The binder covered a surface of bacterial 2-aminomuconate deaminase made up of helices, the loops beside them and the end of the chain, where charged and polar side chains lay among a few hydrophobic ones.

Target sequence: MKEYRNPSNVYPPTSYTHQIEITGSERLLVLSGQVGRKEDGSVPEDPIEQLDVALENLLRNLQAANMDAQDIVKLTFYHVGEIDTTRRRELIASRLGGHKPCSTLLFITALANPTLKVEIDAWASSSS

Starting design, a 64-residue minibinder: MKVRTIQADMSAADPAFILKIFESNIELYLDGGYELKSVVPITEDGRRYLLATLTREPGAPRNR

The two are predicted to dock like this:
């Protein structure tokens, strides 16, 4: 069972949830970081396109475990360089179907490969 | 039975892009054994959305 909480004495979040408590018997899924690499091995130059590919890879990983975006409990976004924050927010909201898991956003110096501009860590949990 | 909703914000800065993502999400759910039950327009807080409702029976086969 999941309980979503935004404590009244913590600043209100906008596009995420402050905490999710998991109790009882649930399956836990831990994912490796997902990058913006397409199935053919190519990486788009545009960071918004890389973000979309990474989100699609994340969703396909969830599907392989018989889960979907609603089962995500935590996301961590790693960005290199600049990205249009409005387009970023709209894309994430669309891919998650309005689901607002716990979230951390970081801008960092580099990822493992200089062509990579996005990586996403995720944790998911499902009662089924 | 699982019931999921996904939405596309048609009041977004680039609604053609958002619609493309919405269609891609629907395809991903269909591949996961969901069935698309409806797509309806809604308005919330002055913004226009498309809302898709998808369902999956327990044990439904996944498409490849």
């Amino acid at each position: 069972m999941k309980e979503y909480r935004n404590p009244s004495n913590v600043y209100p979040p906008t596009s995420y949830t402050h905490q999710i408590e998991i109790t009882g018997s649930e399956r836990l899924l831990v994912l490796s970081g997902q990058v913006g690499r397409k199935e053919d091995g190519s990486v788009p130059e545009d960071p918004i396109e890389q973000l979309d590919v990474a989100l699609e890879n994340l969703l396909r990983n969830l599907q392989a475990a018989n889960m979907d975006a609603q089962d995500i409990v935590k996301l961590t976004f790693y960005h290199v360089g600049e990205i249009d924050t409005t387009r970023r927010r709209e894309l994430i909201a669309s891919r998650l179907g309005g689901h607002k898991p716990c979230s951390t956003l970081l801008f960092i110096t580099a990822l493992a490969n200089p062509t990579l501009k996005v990586e996403i860590d995720a944790w998911a949990s499902s009662s089924s | 039975m699982k019931v999921r909703t996904i939405q596309a914000d048609m009041s977004a800065a680039d609604p053609a892009f958002i619609l493309k993502i919405f269609e891609s999400n629907i395809e991903l759910y269909l591949d996961g054994g969901y069935e698309l039950k409806s797509v309806v327009p809604i308005t919330e807080d002055g913004r226009r959305y498309l809302l898709a409702t998808l369902t999956r029976e327990p044990g439904a086969p996944r498409n490849r």

All structures and effects were computed predictions, and nothing was measured in a laboratory. Each variant was made from, and compared with, the best design so far, called the parent sequence. Changed positions always belong to the binder.

The first variant changed R to N at position 4, I to Y at position 18 and N to W at position 25. R4, on the first strand, had formed salt bridges with target D68 and D71. On the helix, I18 had touched target E90, and N25 had hydrogen-bonded to target S94 and R95. The variant came out behind in the prediction. It could not be placed reliably on the target, and no single change could be blamed.

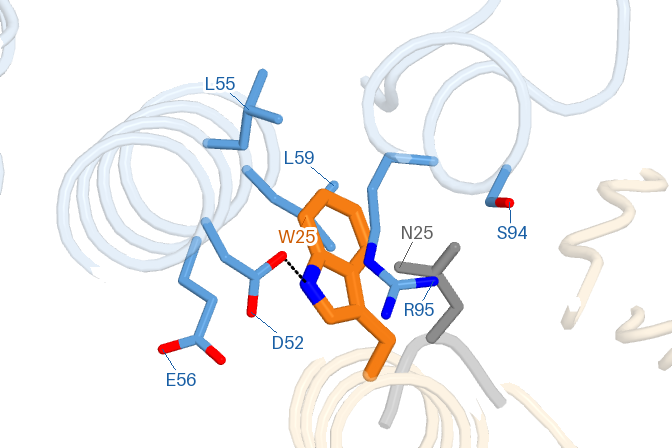
N to W at position 25 near target L59, S94 and R95, with the old side chain gray, the new one orange and target residues blue. The close-ups each come from a single predicted structure, whose polar contacts are dashed; the description keeps to bonds found in a majority of the models.

The second variant changed A to S at positions 12 and 13, and I to E at position 42. Both loop alanines had contacted target E90, while I42, on the second strand, had no stable partner. The combination was predicted to strengthen binding and became the parent sequence. S13 kept the backbone hydrogen bond to target E90 and added one through its side chain. A hydroxyl suits a carboxylate, which may explain the gain, although this change was not isolated.

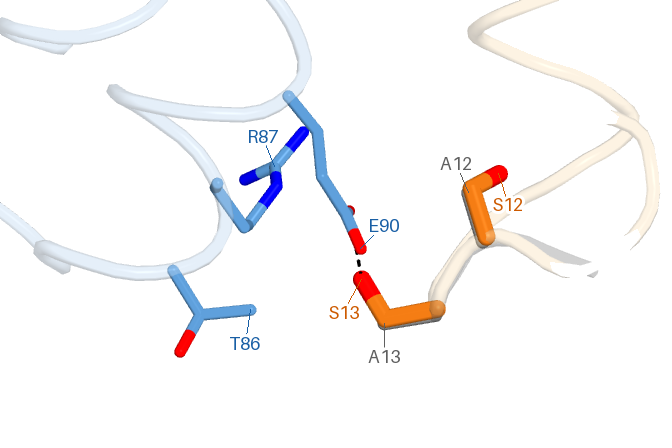
A to S at positions 12 and 13, beside target T86, R87 and E90.

A change of S to R at position 24 replaced a helix residue that had hydrogen-bonded to target R95. Predicted binding was about the same, and the change was dropped. R24 formed a salt bridge with target E56 but lay near target R60 and R95, so attraction and repulsion may have cancelled.

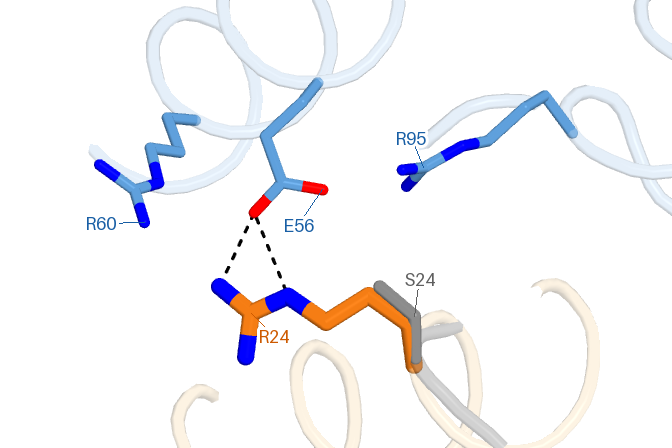
S to R at position 24, with target E56, R60 and R95.

On the first strand, K to R at position 2 replaced a lysine that only grazed target N66, D71, S126 and S128. Expected affinity was essentially unchanged, and lysine stayed. The arginine made salt bridges with target D68 and D71 and hydrogen bonds with target S126 and S128. Binder R4 already engaged both acids, perhaps leaving little to gain.

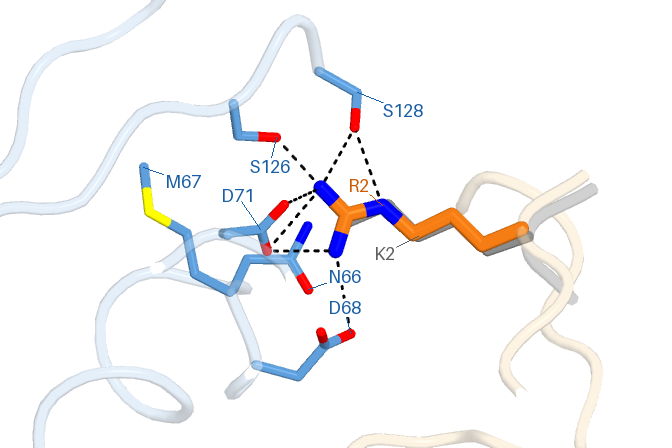
K to R at position 2, among target D68, D71, S126 and S128.

The next variant changed S to M at position 13, where both backbone and side chain had bonded to target E90. This was predicted to weaken binding and was not kept. Methionine only brushed target T86 and E90. Binder S12 picked up a hydrogen bond to that glutamate, apparently too little to replace the lost pairing.

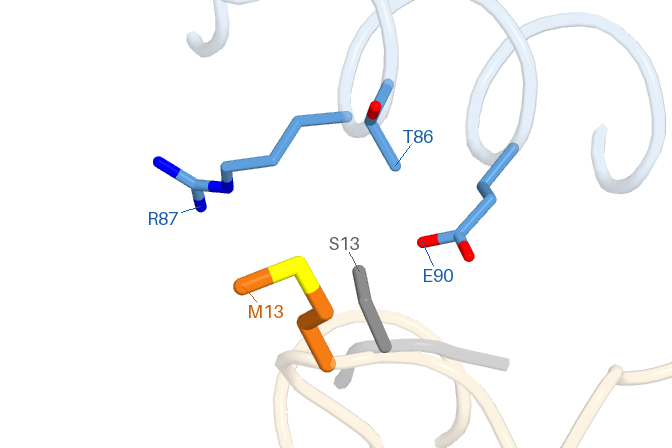
S to M at position 13, near target T86, R87 and E90.

R to H at position 4 was then combined with S to Y at position 13, replacing the partners of target D68 and D71 and of target E90, respectively. The pair fell behind the parent sequence in the prediction. No dependable bound arrangement emerged, possibly because two separate polar attachments were disturbed at once.

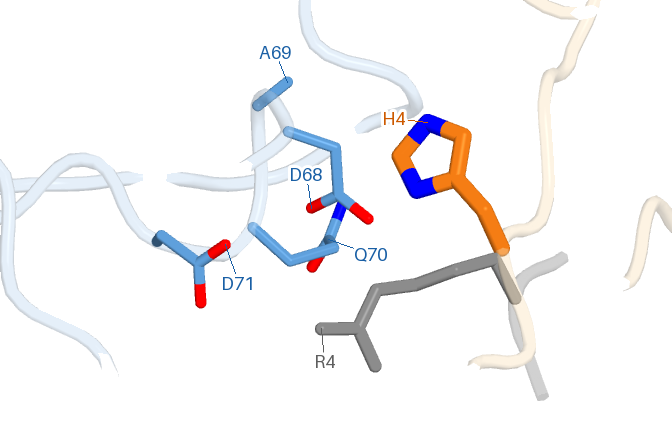
R to H at position 4, beside target D68, Q70 and D71.

On the third strand, L to F at position 54 altered a residue with no lasting target contact. The change was expected to enhance affinity and was carried forward. F54 did not engage the target either, but the backbone of binder T5 gained a hydrogen bond to target Q70. The larger ring may have adjusted the binder's own packing, though its contacts offered no direct explanation.

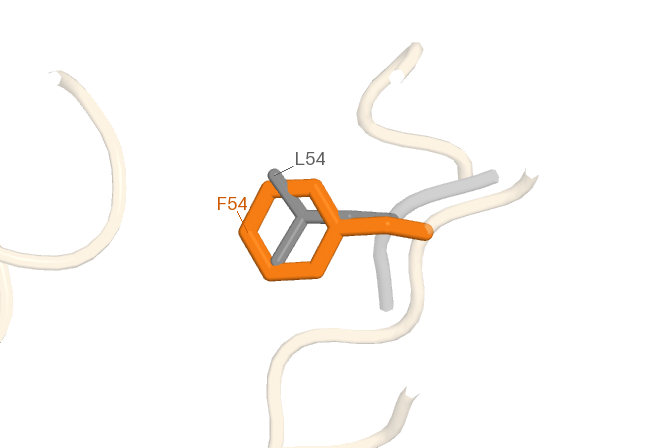
L to F at position 54, with no target residue close enough to be drawn.

In the helix, F to R at position 17 replaced a ring that had rested against target L91. This variant came out ahead in the prediction and became the parent sequence. R17 formed salt bridges with target E49 and D52, despite the nearby positive charge of target R87. Reaching two carboxylates with one long, basic side chain probably outweighed that repulsion and the loss of hydrophobic contact.

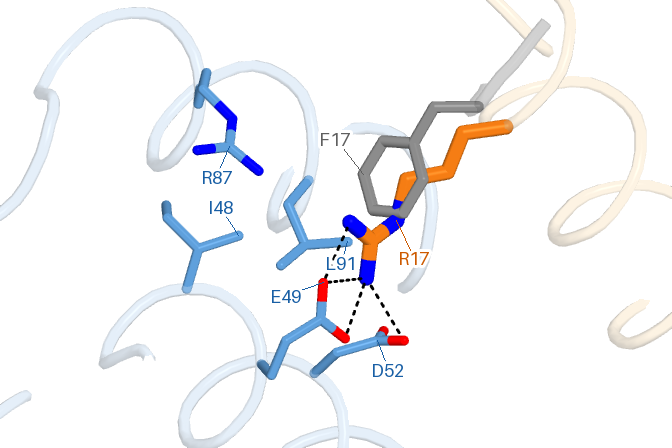
F to R at position 17, among target E49, D52, R87 and L91.

Another variant changed S to A at position 12 and R to F at position 17. The serine had lain against target E90, and the arginine had paired with target E49 and D52. Predicted binding weakened, so neither reversal was kept. A12 still touched target E90, while F17 returned to target L91 without the salt bridges, which supported the inference that charge pairing mattered here.

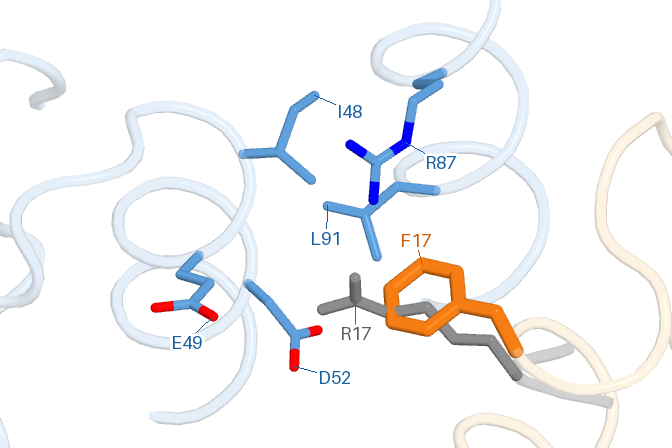
R to F at position 17, with target E49, D52, R87 and L91.

I to S at position 6 was tried with G to I at position 32. On the first strand I6 had leaned on target G97, and in the helix G32 had scarcely reached target Q63 and N66. Together they were predicted to strengthen binding, and both entered the parent sequence. I32 settled against target Q63, which also gained a hydrogen bond from binder D31, while S6 only skimmed target G97. Replacing glycine may have added contact surface and steadied the helix, but the two contributions were not separated.

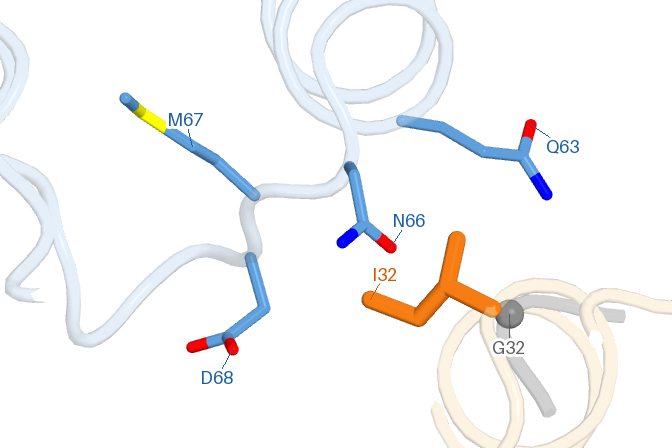
G to I at position 32, beside target Q63, N66 and D68.

A change of S to A at position 6 removed the hydroxyl from a residue in marginal contact with target G97. The variant came out far behind in the prediction. A6 had no stable contact, and backbone hydrogen bonds from binder T5 to target Q70 and from binder Q7 to target G97 disappeared. Alanine favors strands less than either serine or isoleucine, so it may have shifted this segment.

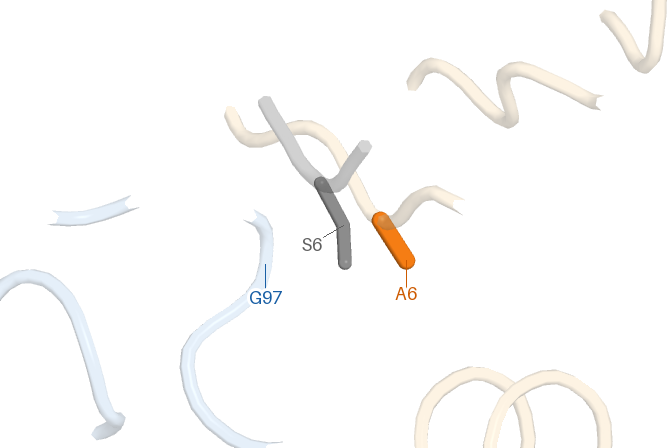
S to A at position 6, near target G97.

The following variant combined S to A at position 6, S to W at position 12 and Y to R at position 34. S12 had touched target E90, while S6 and the loop residue Y34 had lightly contacted target G97 and D68, respectively. Expected affinity fell sharply, and the binder's placement was uncertain. A6 had been damaging alone, so the effects of the other changes remained unknown.

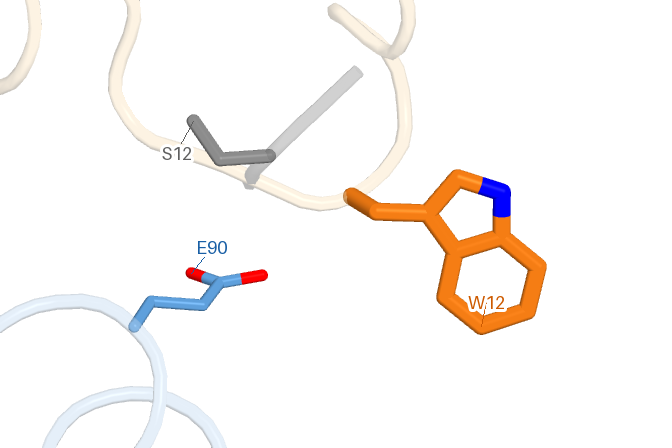
S to W at position 12 beside target E90, with the variant laid onto the earlier design's pose.

S to N at position 13 was paired with I to V at position 21. S13 had hydrogen-bonded to target E90, and I21, in the helix, had sat against target S94 and R95. These changes were predicted to weaken binding greatly. N13 kept only the backbone bond, while V21 retained both neighbors. The lost side-chain bond, looser packing by the smaller valine, or both could have been responsible.

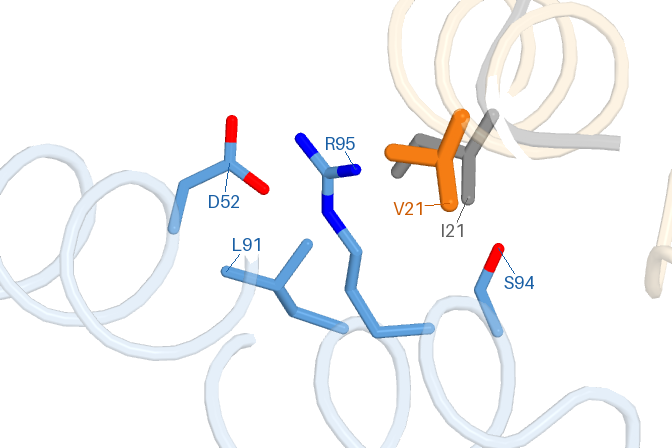
I to V at position 21, near target L91, S94 and R95.

A further variant changed S to N at position 12, Y to K at position 34 and R to H at position 56. S12 had contacted target E90, Y34 had grazed target D68, and R56, on the third strand, had hydrogen-bonded to target N66. The prediction placed it far behind the parent sequence. N12 and K34 kept similar contacts, but H56 lost its partner, and binder K2 moved from target S126 and S128 to S127. Disruption near the target's chain end was a plausible cause, though no change was isolated.

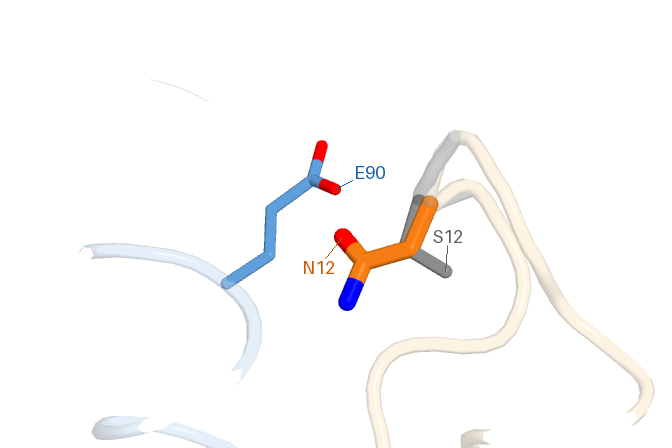
S to N at position 12, next to target E90.

K to Q at position 2, N to D at position 25 and R to I at position 62 were made together. K2 had bonded to target S126 and S128, N25 had bonded to the backbone of target S94, and R62, in the tail, had touched target N66. The set was expected to reduce affinity substantially and gave no trustworthy complex. Each change made the binder more negative, which may have suited the target's acidic patches poorly.

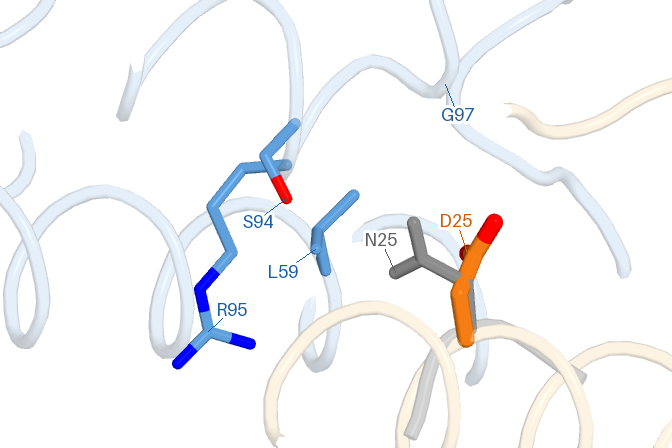
N to D at position 25, among target L59, S94, R95 and G97.

R to H at position 4 was also made alone, replacing the arginine that lay against target D68 and Q70 and paired with target D68 and D71. Predicted binding was much weaker, with no reliable placement. Histidine is shorter and mostly uncharged, so it probably could not bridge the two acids.

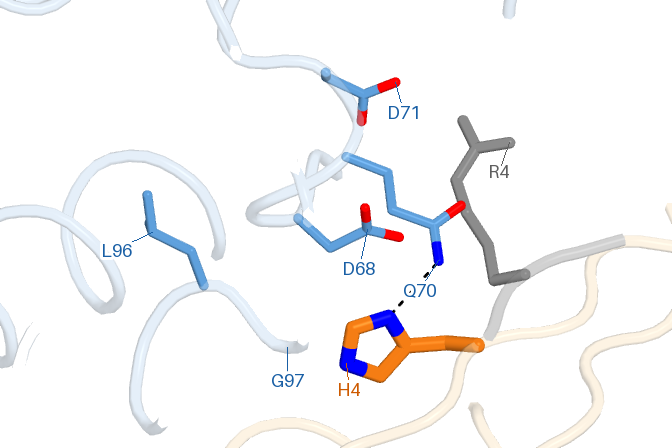
R to H at position 4, near target D68, Q70, D71 and G97.

In the helix, Y to W at position 29 replaced a tyrosine that both rested on and hydrogen-bonded to target D68. A large loss of affinity was predicted. Tryptophan contacted target D68 and Q70 but made no such bond, suggesting that extra aromatic surface could not substitute for a well-placed hydroxyl.

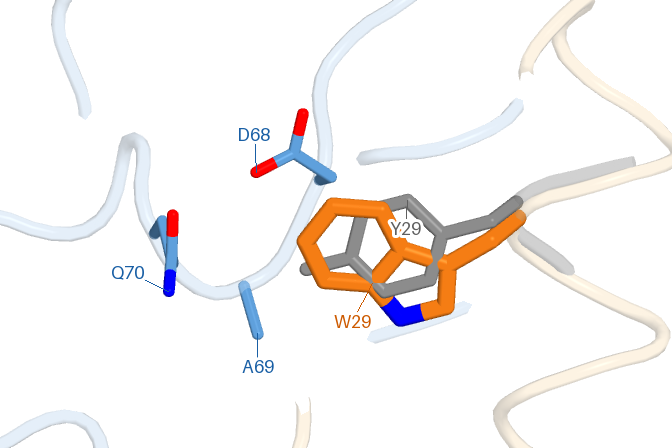
Y to W at position 29, beside target D68, A69 and Q70.

A change of R to Q at position 4 put a neutral amide in place of the partner of target D68, Q70 and D71. This variant came out far behind in the prediction. Q4 retained contact only with target Q70 and lost both salt bridges, implying that polarity without arginine's charge and reach was insufficient.

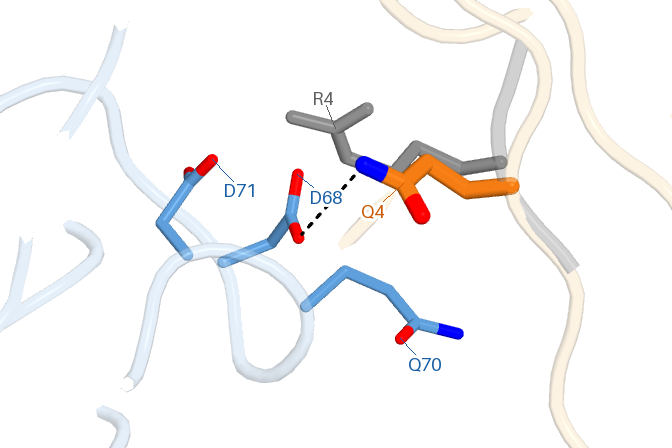
R to Q at position 4, with target D68, Q70 and D71.

The best design overall carried S6, S12, S13, R17, I32, E42 and F54 as its changes, and came out far ahead of the start in the prediction, with a confidently modelled interface.

Final sequence: MKVRTSQADMSSSDPARILKIFESNIELYLDIGYELKSVVPETEDGRRYLLATFTREPGAPRNR

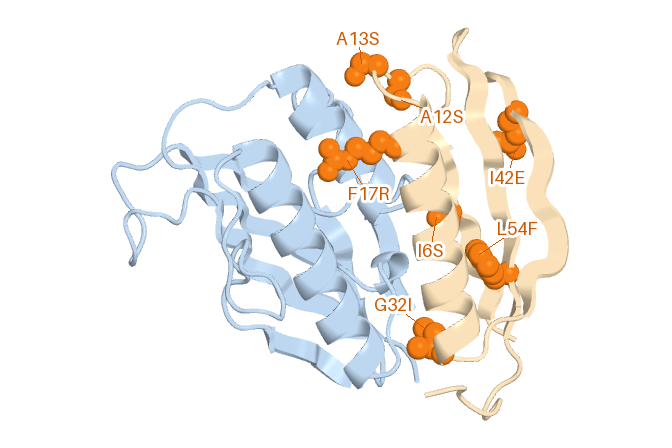
The final complex, with the target pale blue, the binder pale orange and side chains that differ from the start as orange spheres.

The predictions favored a binder that met the target's acids with positive charges and hydroxyls: arginine at position 4 for target D68 and D71, arginine at 17 for target E49 and D52, tyrosine at 29 for target D68, and serine at 13 for target E90. They also favored serine over alanine at 6 and phenylalanine at 54, both associated with backbone bonding along the first strand. In the favored design, hydrophobic I18, I21, L28 and I32 lay along the target's helices, while binder K2, N25 and R56 supplied hydrogen bonds, although the individual importance of these residues was not established. The predictions argued against shorter, neutral residues at 4, methionine at 13 and tryptophan at 29, and gave no reward for extra salt bridges where the acids were already paired or where a single acid was flanked by arginines.